User: The target is a PIN domain-containing protein: MKYFLDTNILVDLVTMRAPFGKVAAQLFETAKKEKWELFSSAISITTTHYILSKSLDNRSATEVIGKILDLLTIVPADSSILRRAVSHPISDYEDAVQFECAASLKGVDGFITRNKKDFKHASIPVFAPEEVLF

The starting minibinder is: NSSEEEALEHFLFMVRLSLKLLANILKKLAEGSGEDEEELIREFREVAKGLVEYIADFGERMREWGAEQ

Computed backbone of the complex, before any changes:
């Protein structure tokens, strides 16, 4: 299985806040066990680092990001992806860029987000994290 | 086996991260950051609750692994 993760899934993992932190941790554990391929974007990584650096220090946040990168494959965003996001029906530009990155993957099985409503008109299946775990 | 070792290493990493987050919140409260003490307390409760739930869930998963072996 190939799943692209929304930024909020990464943030849930690194903040470990109830109730979402446990579900995010279970997703990564299940992916290891079932040998799923997990993907995300560079934007998600830098956003997660920024949020984590506010809760820790910059060095600690960078160390955590290094560990997260061992769990993911990053899909690059080139000019064509960014340009397609300009005209995407998703209103939030960052969300549109993430979705275009996911849509560029050959054989992607889904886009995982806590906020399915934000990804209406999706060309690939959109799941809440609980939906792929159960 | 290496699969169980990897699971344990990941678990310990997540516990260490949670403990580091909690310690940093306590440091901010002790130093008097001058802002949102209510927000810091709420964050502490959320991280602490998440850590407790994660430990309990991991313990259950390890028991299931033992039963399957």

Where do they meet?

Advisor: Binder helix 1 lies along a largely nonpolar target surface including Leu13, Val14, Met16, Leu56 and Val64. Helix 2 covers the target's Met16 to Ala18 loop and reaches its Lys22, Gln26 and Glu29. All structures and binding changes here are computed, and none has been checked by experiment.

User: In the model, does p.Glu43Ala/p.Glu46Lys in the binder tighten or loosen the complex?

Advisor: Neither; it is about unchanged. Ala43 gives up a salt bridge to target Arg17, while Lys46 keeps the contact with Arg17 and the backbone hydrogen bond to target Ala18. That bridge seems dispensable here. The starting design remains the running best.

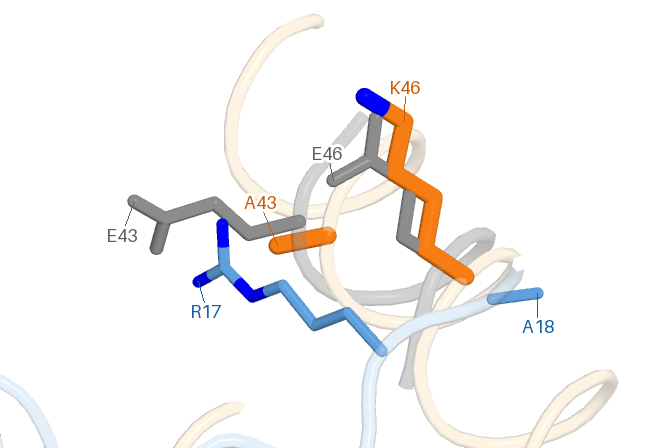
Replacements p.Glu43Ala/p.Glu46Lys beside target Arg17 and Ala18, with old side chains gray, new ones orange and target residues blue. In every panel, a dashed line is a polar contact in that particular model; a bond that most other predictions lack is treated as absent in the text.

User: Say we engineer in p.Leu21Ser/p.Leu51Met. Gain, loss or no real change?

Advisor: A predicted loss. Binder Leu21 rests against target Thr15, Ser55 and Leu56, whereas Leu51 only grazes target Met16. The variant cannot be placed reliably, so lost nonpolar packing at 21 is just a plausible cause.

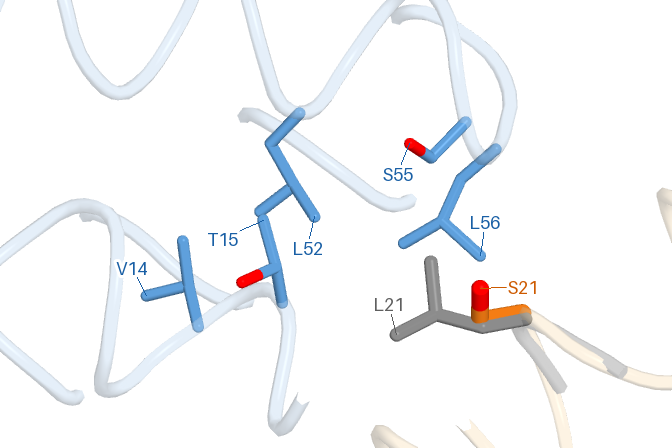
Replacement p.Leu21Ser near target Thr15, Ser55 and Leu56.

User: Rate p.Ser18Asp/p.Glu43Ala as positive, negative or null for predicted affinity.

Advisor: Negative, most likely, with no dependable structure. Binder Ser18 sits at the edge of target Met16. Since Ala43 is tolerated earlier, I suspect the new charge beside that nonpolar side chain.

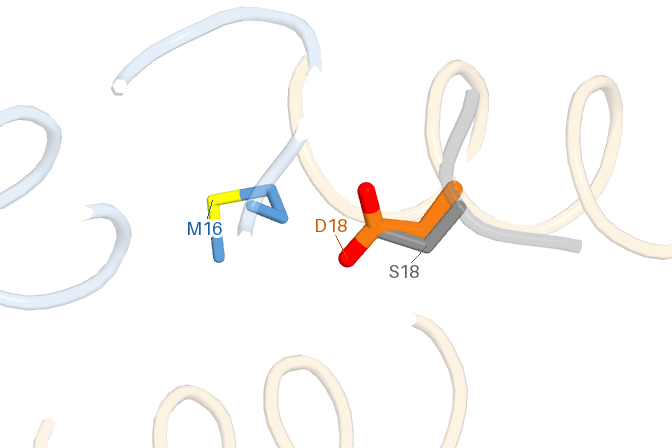
Replacement p.Ser18Asp beside target Met16.

User: Would p.Leu17Arg/p.Leu51Met disrupt binding?

Advisor: Yes, predicted binding weakens, and the docking is uncertain. Binder Leu17 covers target Val14 and Val64, a greasy patch that probably suits charged arginine poorly, though Met51 may contribute.

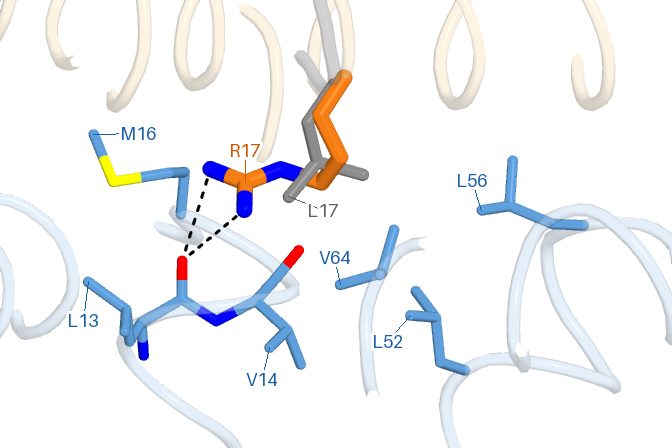
Replacement p.Leu17Arg near target Val14 and Val64.

User: Is p.Phe13Val/p.Arg61Gln bad news for binding?

Advisor: Yes, the prediction is bad news. Binder Phe13 lies against target Val64 and Lys67, and Arg61 pairs with target Glu29. A smaller side chain and a lost charge could each hurt, but the new contacts are unresolved.

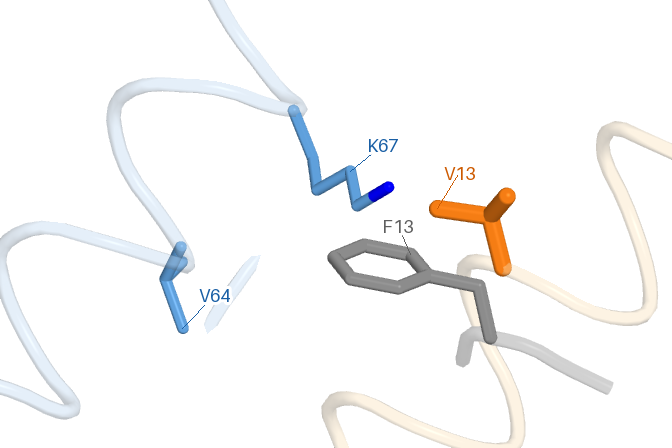
Replacement p.Phe13Val beside target Val64 and Lys67.

User: Relative to the running best, is p.His10Phe/p.Glu53Asp tighter or looser?

Advisor: Far tighter, as modelled. Binder His10 hardly reaches the target, whereas Phe10 nestles against its Ala25, Phe28, Glu29 and Leu71. Position 53 stays marginal, so the ring's packing is the likelier cause, though it is not tested alone. Both replacements enter the running best.

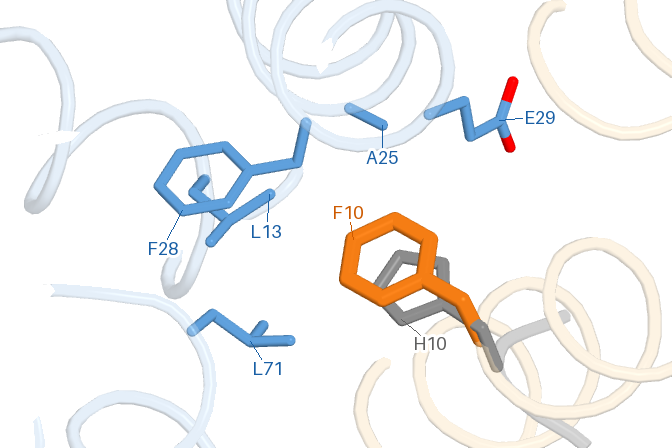
Replacement p.His10Phe among target Ala25, Phe28, Glu29 and Leu71.

User: Does p.Asn24Ser/p.Tyr54Gln tighten or loosen the modelled complex?

Advisor: It loosens it greatly. Ser24 keeps the hydrogen bond to the backbone of target Ser55 but leaves neighbouring Leu56. Gln54 still touches target Met16, but loses tyrosine's packing on target Ala25 and Glu29 and its hydrogen bond to the latter. New salt bridges elsewhere apparently cannot compensate.

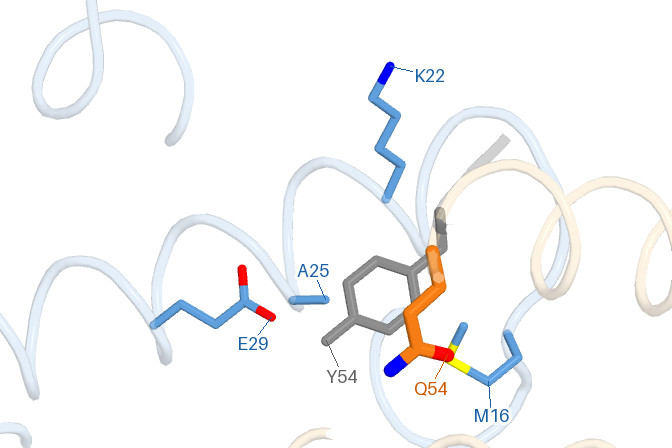
Replacement p.Tyr54Gln near target Met16, Ala25 and Glu29.

User: Suppose we introduce p.Phe13Asn/p.Asp57Leu. Gain, loss or no real change?

Advisor: A computed loss. Asn13 largely lets go of target Lys67. Leu57 still lies against target Lys22 and Gln26, but cannot make aspartate's hydrogen bond to Gln26. Either could matter.

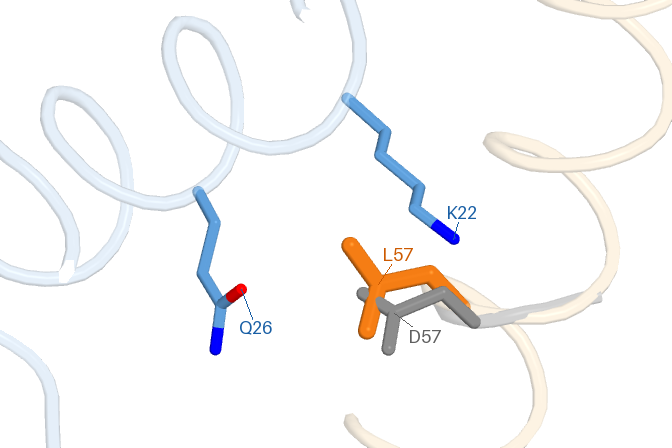
Replacement p.Asp57Leu beside target Lys22 and Gln26.

User: Is p.Asn24Leu/p.Arg61Thr positive, negative or null for affinity?

Advisor: Strongly negative, by prediction. Leu24 keeps touching target Leu56 but loses the hydrogen bond to target Ser55, and short, neutral Thr61 forfeits the salt bridge to target Glu29. Two polar links vanish together, so their costs cannot be separated.

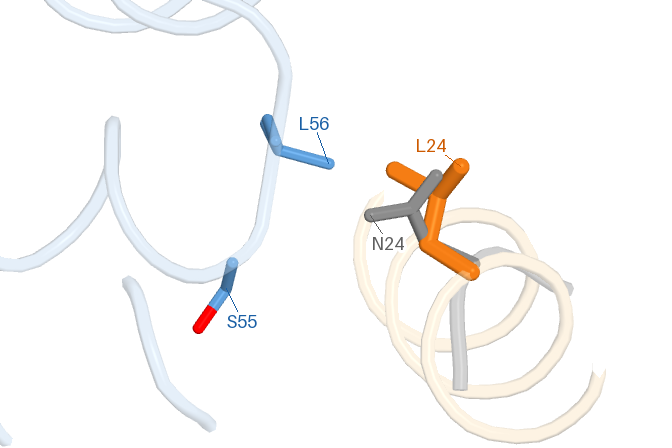
Replacement p.Asn24Leu beside target Ser55 and Leu56.

User: Would p.Phe10Tyr/p.Leu17Asp disrupt binding?

Advisor: Yes, severely in the model, which finds no trustworthy arrangement. Tyr10 adds a hydroxyl where phenylalanine meets target Phe28 and Leu71, and Asp17 brings charge where leucine meets target Val14 and Val64. Burying either polar group is probably costly.

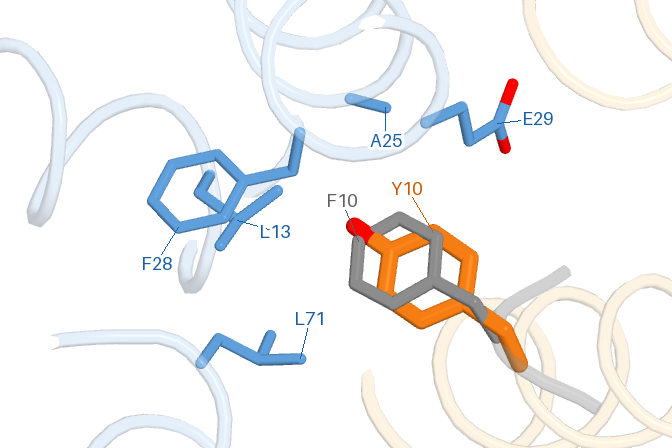
Replacement p.Phe10Tyr near target Ala25, Phe28 and Leu71.

User: Is p.Leu21Phe/p.Tyr54Ser bad news?

Advisor: Yes, very bad for predicted binding. Phenylalanine may crowd leucine's spot on target Thr15 and Leu56, while serine seems too short to replace tyrosine across target Met16, Ala25 and Glu29. Without a reliable structure, both ideas are tentative.

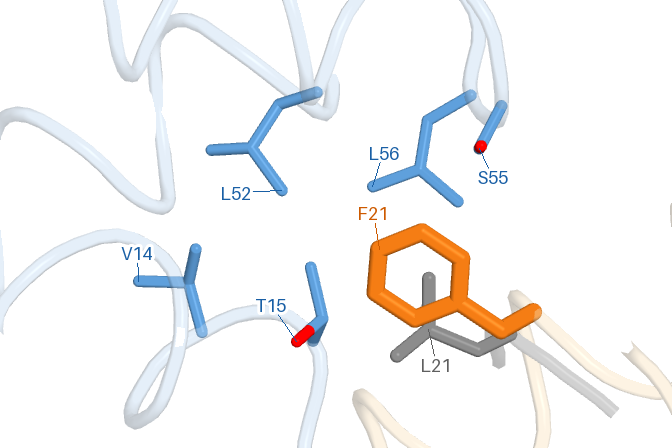
Replacement p.Leu21Phe near target Thr15 and Leu56.

User: Is the p.Met14Val/p.Glu46Trp variant tighter or looser than the running best?

Advisor: Neither; expected affinity is similar, and it is not carried forward. Val14 keeps target Met16 but loses target Leu13. Trp46 drops a salt bridge to target Arg17, yet still leans on it and retains the backbone bond to target Ala18, which needs no particular side chain.

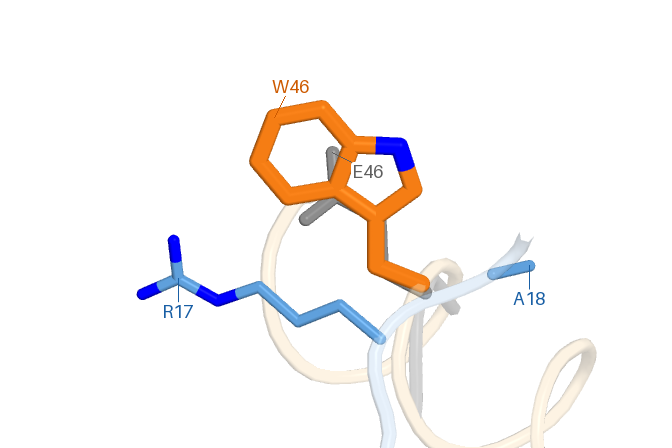
Replacement p.Glu46Trp beside target Arg17 and Ala18.

User: In the model, does p.Leu17Lys/p.Tyr54His tighten or loosen the complex?

Advisor: It loosens it sharply. The contacts hardly explain this: His54 retains tyrosine's partners, and Lys17 stays on target Val14 and Val64, even adding a hydrogen bond to the Val14 backbone. Stripping water from lysine's charge may be the hidden cost.

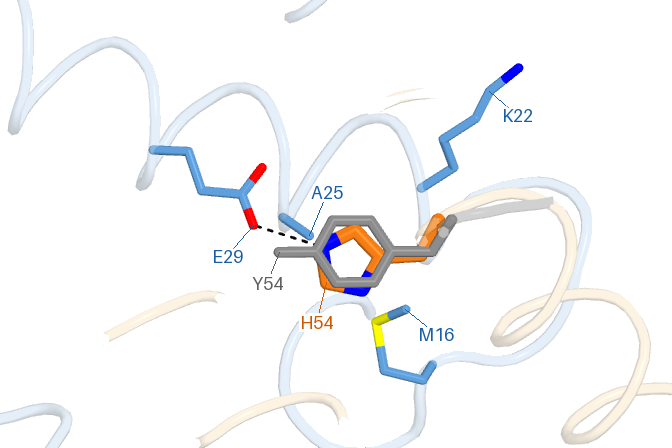
Replacement p.Tyr54His near target Met16, Ala25 and Glu29.

User: Say we build p.Met14Arg/p.Arg61Phe. Gain, loss or no real change?

Advisor: A large predicted loss. Arg14 hydrogen-bonds to the backbones of target Leu13 and Gly21, but puts charge where methionine lies on target Leu13 and Met16. Phe61 trades the salt bridge with target Glu29 for packing on it and target Lys33. Extra contacts seemingly cannot offset mismatched chemistry.

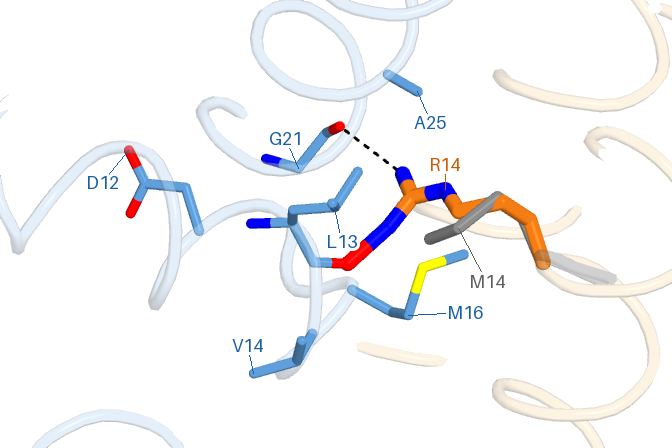
Replacement p.Met14Arg among target Leu13, Met16, Gly21 and Ala25.

User: Rate p.Phe10His/p.Gly50Ser as positive, negative or null for predicted affinity.

Advisor: Positive, most likely, and it becomes the running best. His10 loses target Leu71 but stays against target Phe28 and Glu29 and hydrogen-bonds to the backbone of target Ala25. Where Gly50 only skims the loop, Ser50 contacts target Met16 and bonds to its backbone and that of target Lys22. Serine may be filling a small polar gap.

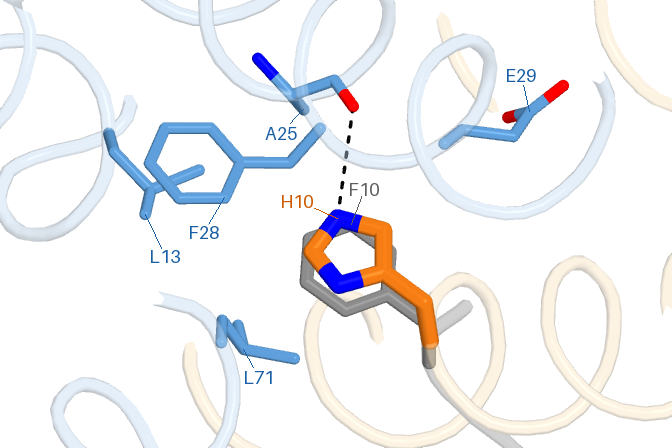
Replacement p.Phe10His among target Ala25, Phe28, Glu29 and Leu71.

User: Would p.Glu43Tyr/p.Ser50Tyr disrupt binding?

Advisor: Yes, computed binding falls steeply, with no credible docking. Binder Glu43 touches target Arg17, and Ser50 sits close against the target backbone. A bulky ring at 50 probably cannot fit, though this pair does not isolate it.

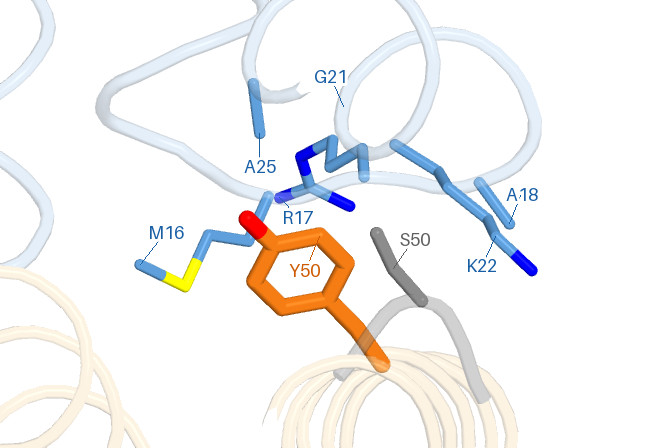
Replacement p.Ser50Tyr near target Met16, Ala18 and Lys22.

User: Is p.Tyr54Ala/p.Glu68Lys bad news for binding?

Advisor: Yes, the prediction is far worse, and the placement unclear. Alanine removes the ring lying on target Met16, Lys22 and Ala25 and the hydroxyl bonded to target Glu29. Binder Glu68 scarcely reaches target Lys33, making position 54 the stronger suspect.

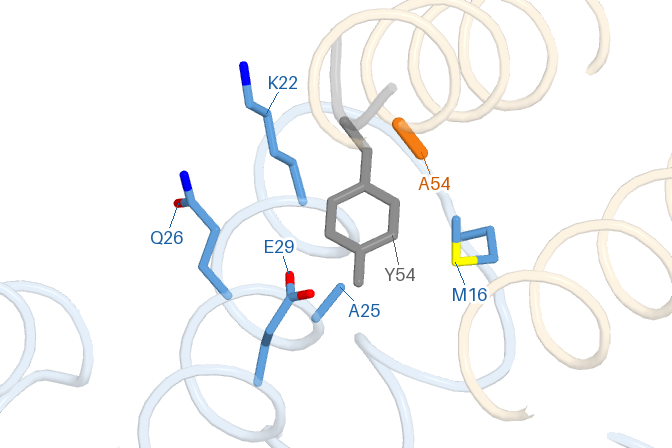
Replacement p.Tyr54Ala near target Met16, Lys22, Ala25 and Glu29.

User: Against the running best, is p.Ser3Asp/p.Glu46Tyr tighter or looser?

Advisor: Much looser, as modelled. Asp3 exchanges serine's packing and backbone hydrogen bond at target Lys33 for a salt bridge to target Lys35. Tyr46 loses the bridge to target Arg17, and binder His10 slips off target Phe28. Since tryptophan at 46 is tolerated earlier, a disturbed helix 1 seems the likelier explanation.

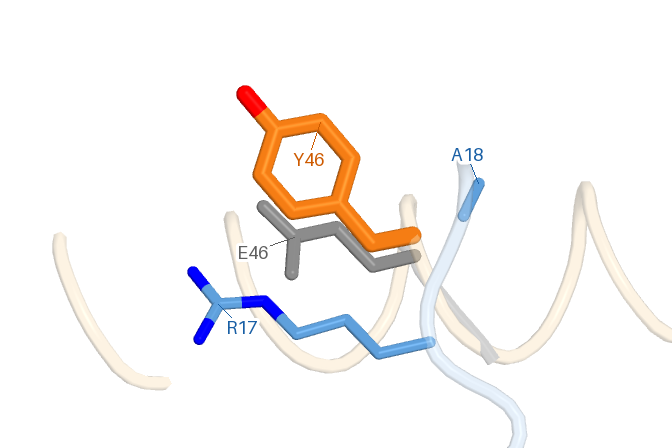
Replacement p.Glu46Tyr beside target Arg17 and Ala18.

User: Does p.His10Phe/p.Glu43Tyr tighten or loosen the modelled complex?

Advisor: It tightens it, and both replacements are kept. Phe10 gives up the hydrogen bond to target Ala25 but regains packing there and on target Leu71. Whereas Glu43 touches only target Arg17, Tyr43 also lies against target Thr15 and Ser55, hydrogen-bonding to the former's backbone and to the latter. Both rings may contribute.

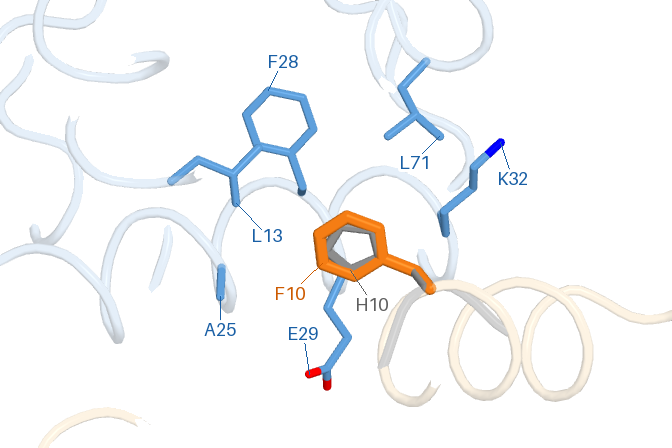
Replacement p.His10Phe among target Ala25, Phe28, Glu29 and Leu71.

User: Which design is best overall?

Advisor: That last variant, predicted to bind far better than the start, with a confidently modelled interface. It carries p.His10Phe/p.Glu43Tyr/p.Gly50Ser/p.Glu53Asp: NSSEEEALEFFLFMVRLSLKLLANILKKLAEGSGEDEEELIRYFREVAKSLVDYIADFGERMREWGAEQ

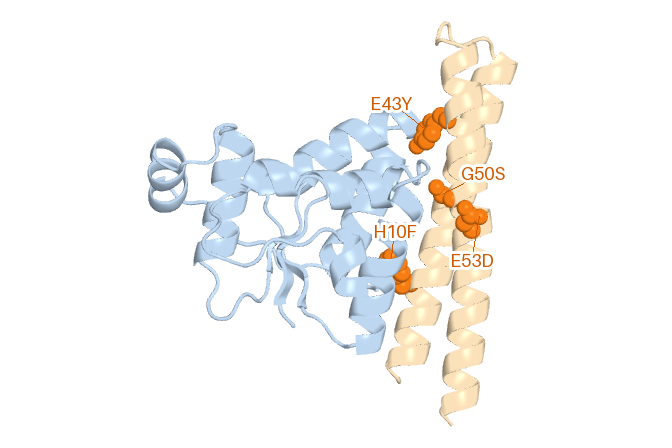
The final complex, with the target pale blue, the binder pale orange and side chains that differ from the start as orange spheres.

User: What does this target want from a binder?

Advisor: Because replacements come in pairs, individual roles are inferred. On binder helix 1, the predictions favor a nonpolar face: Phe10 against target Phe28 and Leu71, Phe13 by target Lys67, Leu17 on target Val14 and Val64, and Leu21 on target Thr15 and Leu56. Histidine is workable at 10, as is valine at 14. Binder Ser3 and Asn24 flank this face with hydrogen bonds to the target backbone.

On helix 2, they favor packing combined with polar links: Tyr43 reaching target Thr15 and Ser55, a small Ser50 against the target's Met16 loop, and Tyr54 and Arg61 both engaging target Glu29. Binder position 46 seems more permissive, since its bond to target Ala18 uses the backbone.

They disfavor charge at binder positions 14, 17 and 18, bulk at 50, smaller side chains at 13 and 54, and losing the positive charge at 61.